User: Which surface of General stress protein 26, from Bacteroidota, does this nanobody cover?

Target: MSTKNLYNKEAIDKLKELVEDARFCMMSTILSGQTPLLARPMTVQEVDDEGTLWFFSSKDGDQEYKVNTNSDMQLFFSNTDKQEYLSIYGKATIHTDKETIEKHWSKMADGWFDGKNDPNITVIAIHPEDIKYWETKHGKWMSSALLLYSALTGDDEVNPGISGKLKI

Starting nanobody: DVQLVESGGGVVQPGGSLRLSCVASGYISGINGMGWYRQAPGKEREKVAHITSRGTTNYADSAKGRFTISRDESKNTVYLQMNSLRPEDTAAYYCRANDIELSMSYWGQGTLVTVSS

Computed backbone of the complex, before any changes:
Amino acid sequence: MSTKNLYNKEAIDKLKELVEDARFCMMSTILSGQTPLLARPMTVQEVDDEGTLWFFSSKDGDQEYKVNTNSDMQLFFSNTDKQEYLSIYGKATIHTDKETIEKHWSKMADGWFDGKNDPNITVIAIHPEDIKYWETKHGKWMSSALLLYSALTGDDEVNPGISGKLKI
Amino acid sequence: DVQLVESGGGVVQPGGSLRLSCVASGYISGINGMGWYRQAPGKEREKVAHITSRGTTNYADSAKGRFTISRDESKNTVYLQMNSLRPEDTAAYYCRANDIELSMSYWGQGTLVTVSS
């Protein structure tokens, strides 16, 4: 596994790519003394140019999974078809104002809900503080071919994977 | 793998009533919006009614005053009470469930409502 850390705009661009490919994450609030740690699936609506991850949520959601401003949050993204993974630690902010909801409202969300004015809508922003990623250099199919090549030739220089930190 | 199963459709005379039910199964996350849509032969699917997780309702103009949407949170079930039915209400009625956190919508297979003399 090769290591490649990315910084600033390149890190944000990689974050956007990996999030878009995965579509879903497991989101957990890190609470001292809570065992087991509770996690639930969520879809990222947007990764902005500052690297902030934006989610829609509901005030009437399960209170065990409640997210508050300044909550410590852990997110995991997985795309097994592309062999891409993310681990994100960050802080949450919670928004209920109409301007923030409208800023992040997408055309696909319009098809799911009766308007942006549903009083139950909240927006979760996750501000990353630590990001680790894993991906393959050559795609899943090419990586299998390179591993077969390595096994047949004994060439240990073949390394299909990259991991690193995204510093933003 | 959420499934929505509609029931309560049938044949009724004009001015009659029907109550549709939709049961969501396989739902692990909470549903934060459910509704009813309909599609008459040769027409596009159209919204009839929607209910939010807080119980706020919204109706198409064609349904206002005649139809009532309600839900039973403990059973993941939504109902559509249809009164004063008209021939133009004849359609396949589809349940839709929304999950805002997953950005997903789910559709049922539909239940047929026929309003005829």

Reply: It covers target strands around R40 to Q45 and F56 to S58, nearby D60, and the stretch from G111 to I121. Numbering is sequential along each chain, with no antibody scheme. All structures and outcomes here are computed, not measured.

User: Changes are always to the binder, and each round is judged against the incumbent, the best design so far. First come E101->T and S105->Y in CDR3. E101 salt-bridges target R40 and hydrogen-bonds to S57; S105 grazes target W112. I claim the variant binds better. Agree?

Reply: Disagree; it is predicted to bind worse. T101 keeps the backbone pairing with target T43 but loses both polar side-chain links, probably being too short. Y105 only skims the target.

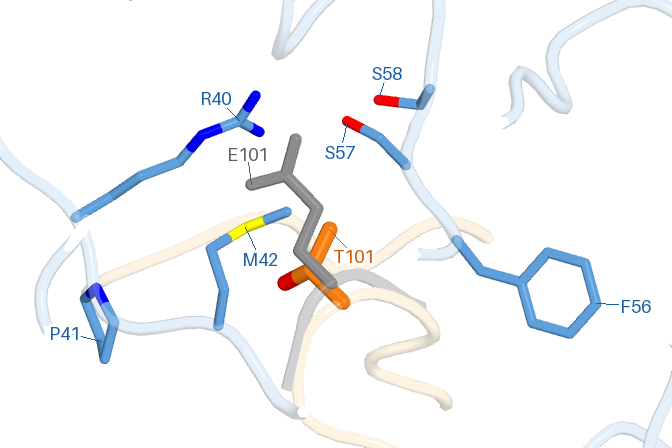
E101->T near target R40 and S57, with the old side chain gray, the new one orange and target residues blue. These views use one predicted model apiece and draw its polar contacts as dashes; the text goes by what most predictions agree on, which may be fewer bonds.

User: Next are S53->D and L102->W. S53 in CDR2 hydrogen-bonds to target N120; L102 in CDR3 rests against target F24, P41 and M42. Is binding preserved?

Reply: No, predicted binding drops sharply, and no reliable binding mode emerges. Tryptophan may be too bulky, or aspartate may be repelled by the acidic target surface.

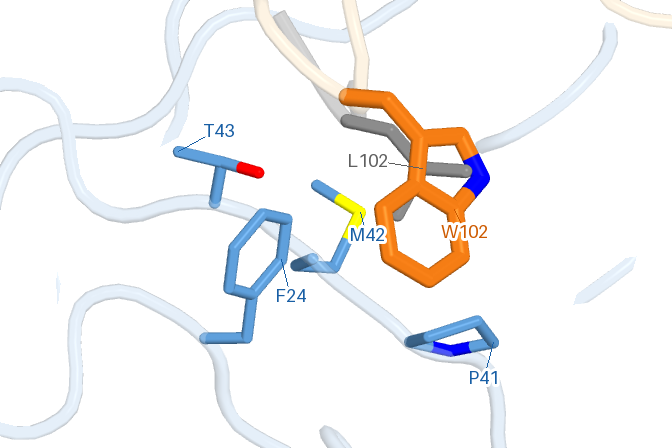
L102->W beside target F24, P41 and M42.

User: Take N32->D, T52->Y and N98->R. N32 in CDR1 has no stable contact, T52 touches target D118, and N98 touches target W112. These would impair recognition. True?

Reply: Not true; predicted recognition improves, making this the incumbent. D32 hydrogen-bonds to target N120, while binder S53 and R54 lose their bonds to it. Y52 hydrogen-bonds to target D114 and D118, and R98 adds a salt bridge to D118. Longer side chains with donor groups plausibly suit this acidic loop, though the changes share the credit.

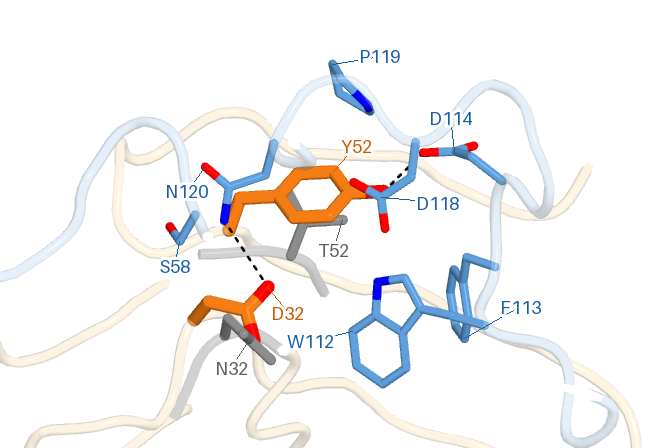
T52->Y and N32->D near target D114, D118 and N120.

User: Do D32->N, Y52->S and R98->L, at the positions making those bonds, render the binder less effective?

Reply: Yes, less effective in the prediction. N32 and L98 touch target W112, S52 has no lasting contact, and the polar links to the loop vanish, which likely explains the decline.

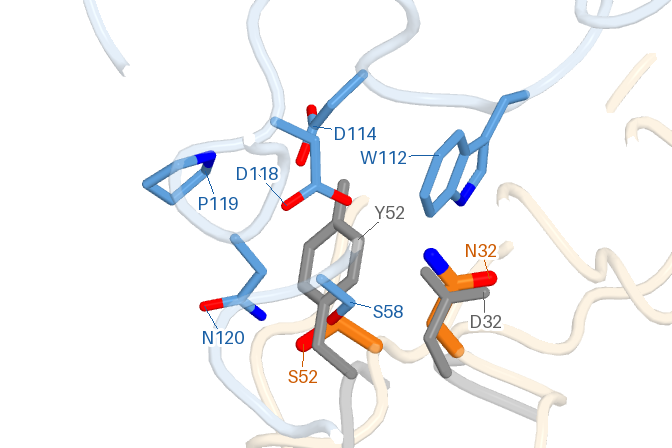
Y52->S and D32->N near target W112, D114, D118 and N120.

User: Categorise D32->E, Y52->F and S53->P: affinity-enhancing, reducing or neutral? D32 bonds to target N120, Y52 to D114 and D118, and S53 brushes D60 and N120.

Reply: Strongly affinity-reducing, as computed, with no dependable placement. Phenylalanine lacks the hydroxyl and proline may distort CDR2, but the causes cannot be separated.

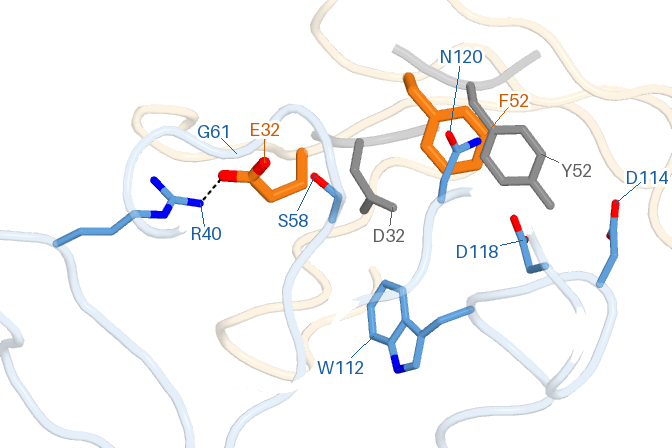
Y52->F and D32->E near target D114, D118 and N120.

User: Are Y52->H and S105->K an upgrade or a downgrade? Y52 lies along target D118 to N120, and S105 just reaches target D110.

Reply: Neither; a predicted sideways move, so the incumbent stays. H52 trades the aspartate bonds for one to target N120, K105 skims D110 and G111, and binder I100 leaves target I121. The contacts do not explain why this costs so little.

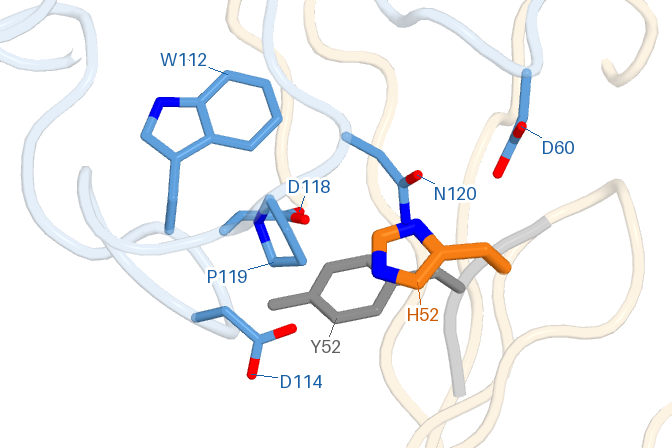
Y52->H near target D114, D118 and N120.

User: Consider R96->L and L102->F. R96 in CDR3 salt-bridges target D110, bonds to the G111 backbone and touches W112; L102 meets target F24, P41 and M42. This makes a better binder. Agree?

Reply: Disagree; modelled binding is far worse. L96 touches only target G111, F102 loses M42, and binder Y52 and N58 lose their bonds to target D114. Removing arginine's polar anchor may loosen the whole loop contact, though F102 could contribute.

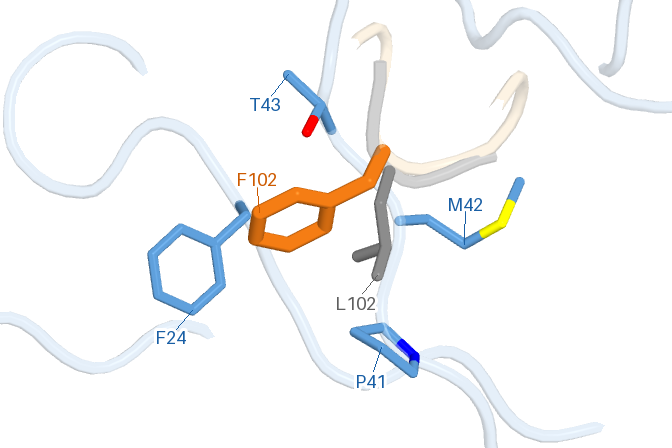
L102->F beside target F24, P41 and M42.

User: D32 bonds to target N120, while R98 touches W112 and pairs with D118. Does binding survive D32->S and R98->V?

Reply: It is predicted to be reduced. S32 loses contact, V98 meets target F113 instead, and the binder shifts, again losing bonds to D114. Arginine's charge and reach may help hold it in position.

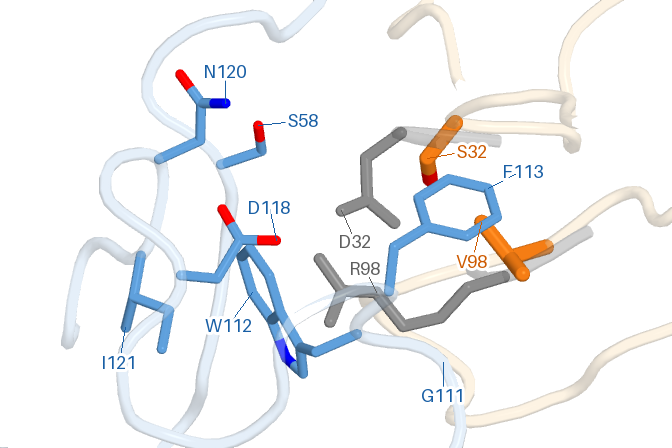
R98->V and D32->S near target W112, F113, D118 and N120.

User: G35 in CDR1 grazes target W112, and E101 links to target R40 and S57. Would G35->P with E101->D impair recognition?

Reply: Yes, severely, according to the prediction, which finds no trustworthy complex. Aspartate keeps the charge but may fall short, and proline may disturb the nanobody's fold.

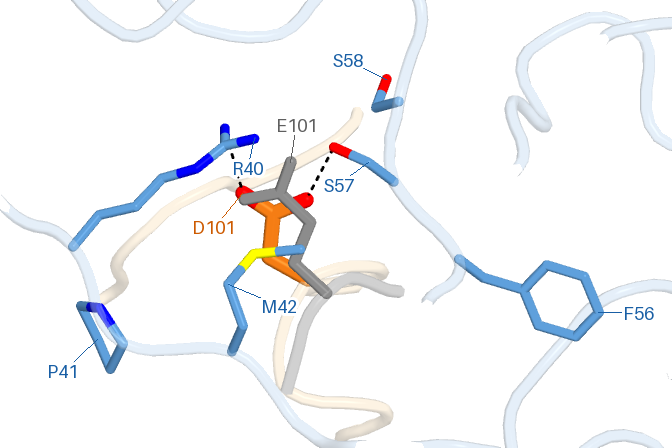
E101->D near target R40, M42 and S57.

User: Do S53->N, I100->T and E101->D make it less effective? S53 brushes target D60 and N120, I100 nestles against target F56, M108 and I121, and E101 pairs with target R40.

Reply: Yes, far less effective in the model, and its placement is uncertain. Threonine may fill the hydrophobic patch poorly, with the shortened residue 101 again a suspect.

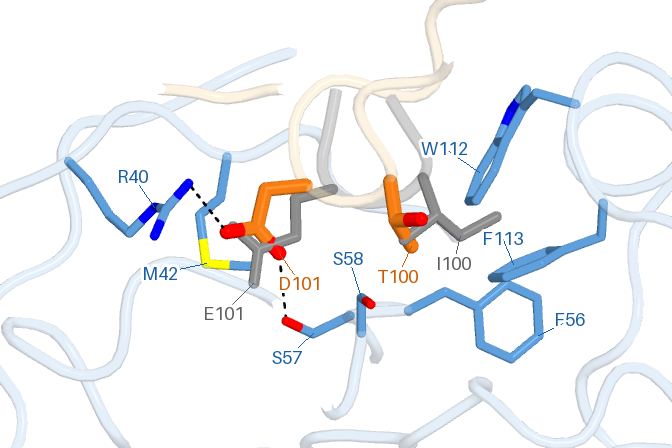
E101->D and I100->T near target R40, F56 and S57.

User: How would you categorise Y52->M, L102->G and S103->K? Y52 bonds to target D114 and D118, L102 covers P41 and M42, and S103 bonds to Q45.

Reply: Heavily affinity-reducing by prediction, without a credible docked arrangement. Losing the hydroxyl, removing leucine's nonpolar bulk and introducing a long lysine could each hurt.

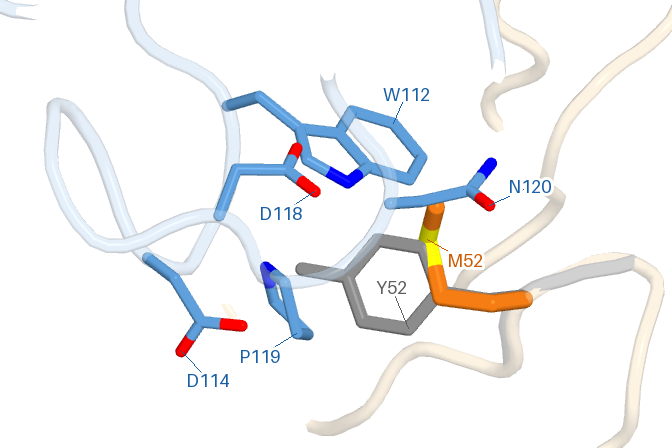
Y52->M, overlaid on the incumbent's pose, near target D114 and D118.

User: R54 in CDR2 salt-bridges target D60, and D99 in CDR3 has no stable contact. Are R54->I and D99->I an upgrade or a downgrade?

Reply: A predicted upgrade, and the new incumbent. I54 lies against target D60 and N120, while I99 stays out of contact. Binder S53 regains its bond to N120, and Y52 and T56 gain contact with target F113 and P119, respectively. Binder K47 and L102 lose target F113 and F24. CDR2 may sit more snugly, or shedding D99's charge may help near an acidic target.

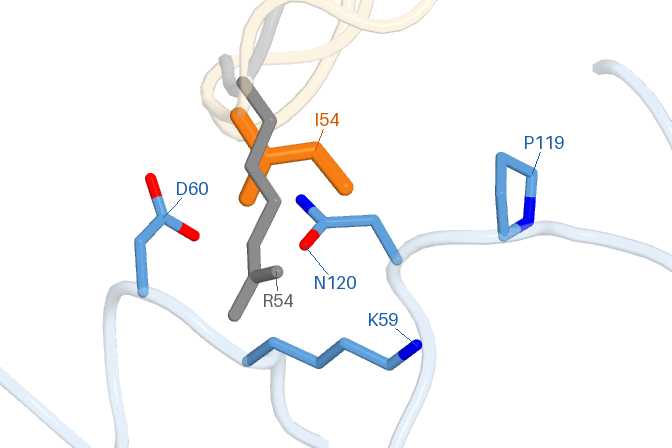
R54->I near target D60 and N120.

User: Now G33->A and E101->Q. G33 in CDR1 grazes target F113; E101 pairs with target R40 and bonds to S57, but sits near D62. I claim this binds better. Agree?

Reply: Agree, it is predicted to bind better and becomes the incumbent. A33 settles against target F113, which binder Y52 leaves. Q101 hydrogen-bonds to target R40 and the P41 backbone, keeping the T43 pairing. Glutamine retains the reach that threonine and aspartate lack, and probably avoids repulsion from D62, though alanine may share the credit.

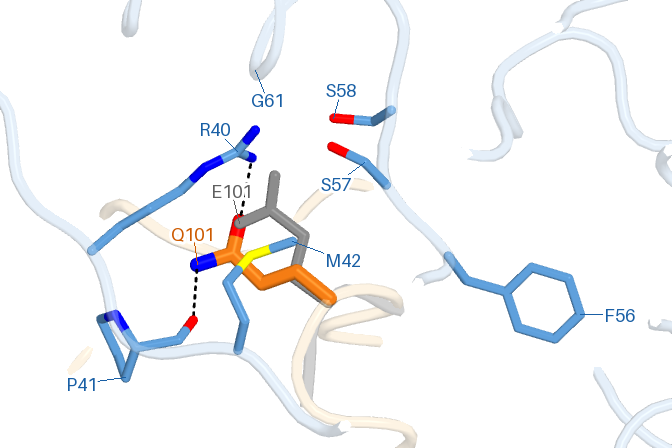
E101->Q near target R40, P41 and M42.

User: Is binding preserved with Y27->F, R98->K and L102->T? Y27 in CDR1 skims target P41, R98 touches W112, F113 and I121 and pairs with D118, and L102 covers P41 and M42.

Reply: No, computed binding is greatly reduced, with no convincing fit. Lysine lacks arginine's flat, bond-rich tip, and threonine offers less nonpolar surface; either might matter.

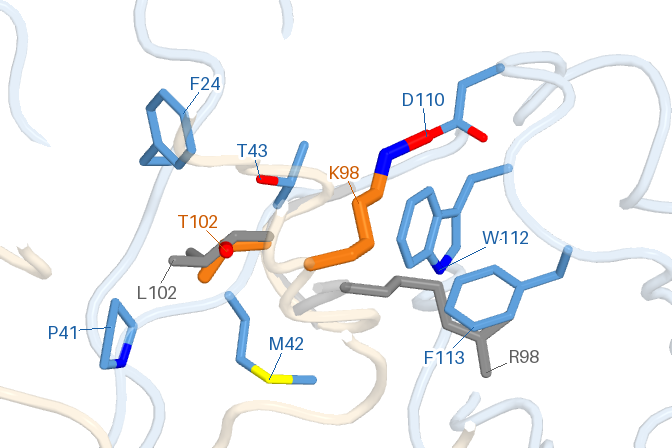
R98->K and L102->T near target P41, M42, W112 and F113.

User: Y52 bonds to target D114 and D118, R96 bonds to the target G111 backbone, and L102 touches target P41 and M42. Y52->D, R96->V and L102->T would impair recognition. True?

Reply: True, predicted recognition is badly impaired, and the binder cannot be placed reliably. D52 would face the target's aspartates, and valine cannot make arginine's side-chain bond.

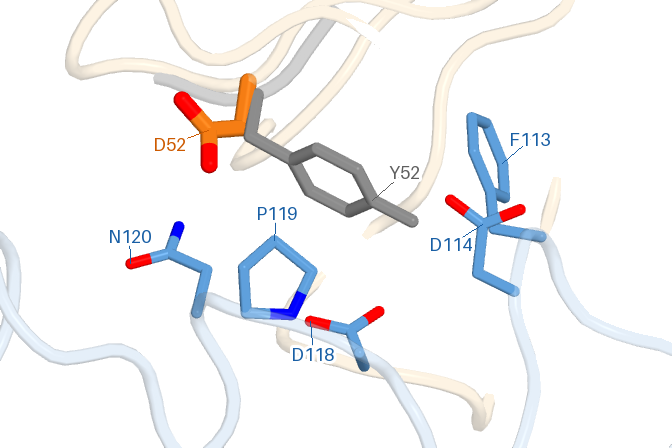
Y52->D, overlaid on the incumbent's pose, near target D114 and D118.

User: D32 touches target S58 and makes a backbone bond with N120; L102 sits on target P41 and M42. Do D32->Y and L102->Y make the binder less effective?

Reply: Yes, much less effective as modelled, with no well-defined complex. Large rings may crowd either site.

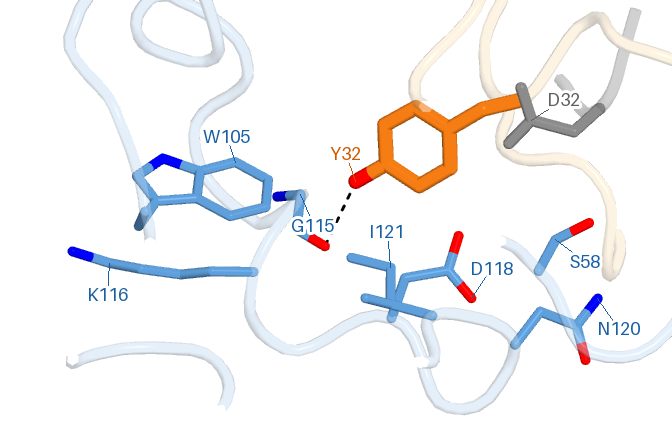
D32->Y near target S58, D118 and N120.

User: Which design is best overall?

Reply: The incumbent carrying N32->D, G33->A, T52->Y, R54->I, N98->R, D99->I and E101->Q. It is predicted to bind far better than the start, with a confidently modelled interface.

Final nanobody: DVQLVESGGGVVQPGGSLRLSCVASGYISGIDAMGWYRQAPGKEREKVAHIYSIGTTNYADSAKGRFTISRDESKNTVYLQMNSLRPEDTAAYYCRARIIQLSMSYWGQGTLVTVSS

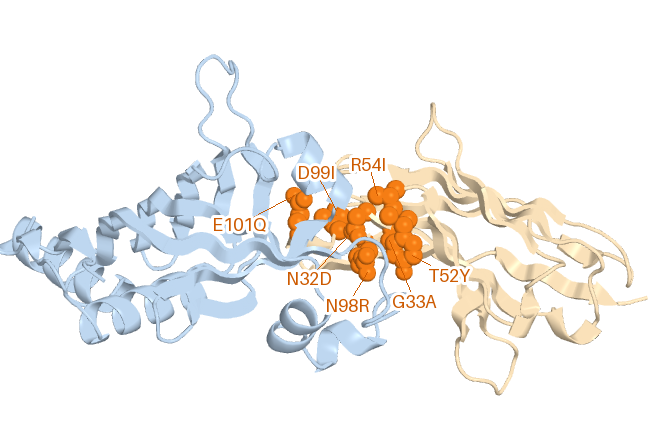
The whole final complex, with the target pale blue, the binder pale orange and side chains differing from the start as orange spheres.

User: What does this target want from a binder?

Reply: At the target's D114 to N120 loop, the predictions favor hydrogen-bond donors with reach: binder Y52, with histidine apparently tolerated, and R98 opposite D118. Binder K47, H50 and N58 also engage target D114, while R96 and A33 meet the target's G111 to F113 stretch. D32 and I54 suit the area around target N120.

Along the target's strands, they favor hydrophobic I100 against F56 and I121, long, neutral, polar Q101 at R40, and medium-sized L102 on P41 and M42. Binder residues 101 and 102 make backbone bonds with target T43, and S103 bonds to Q45.

They disfavor shortening binder residue 101, replacing R96 or R98, making 102 aromatic or small, putting proline at 35 or 53, and placing acids at 52 or 53. Every round combines changes, so each single-position preference remains an inference.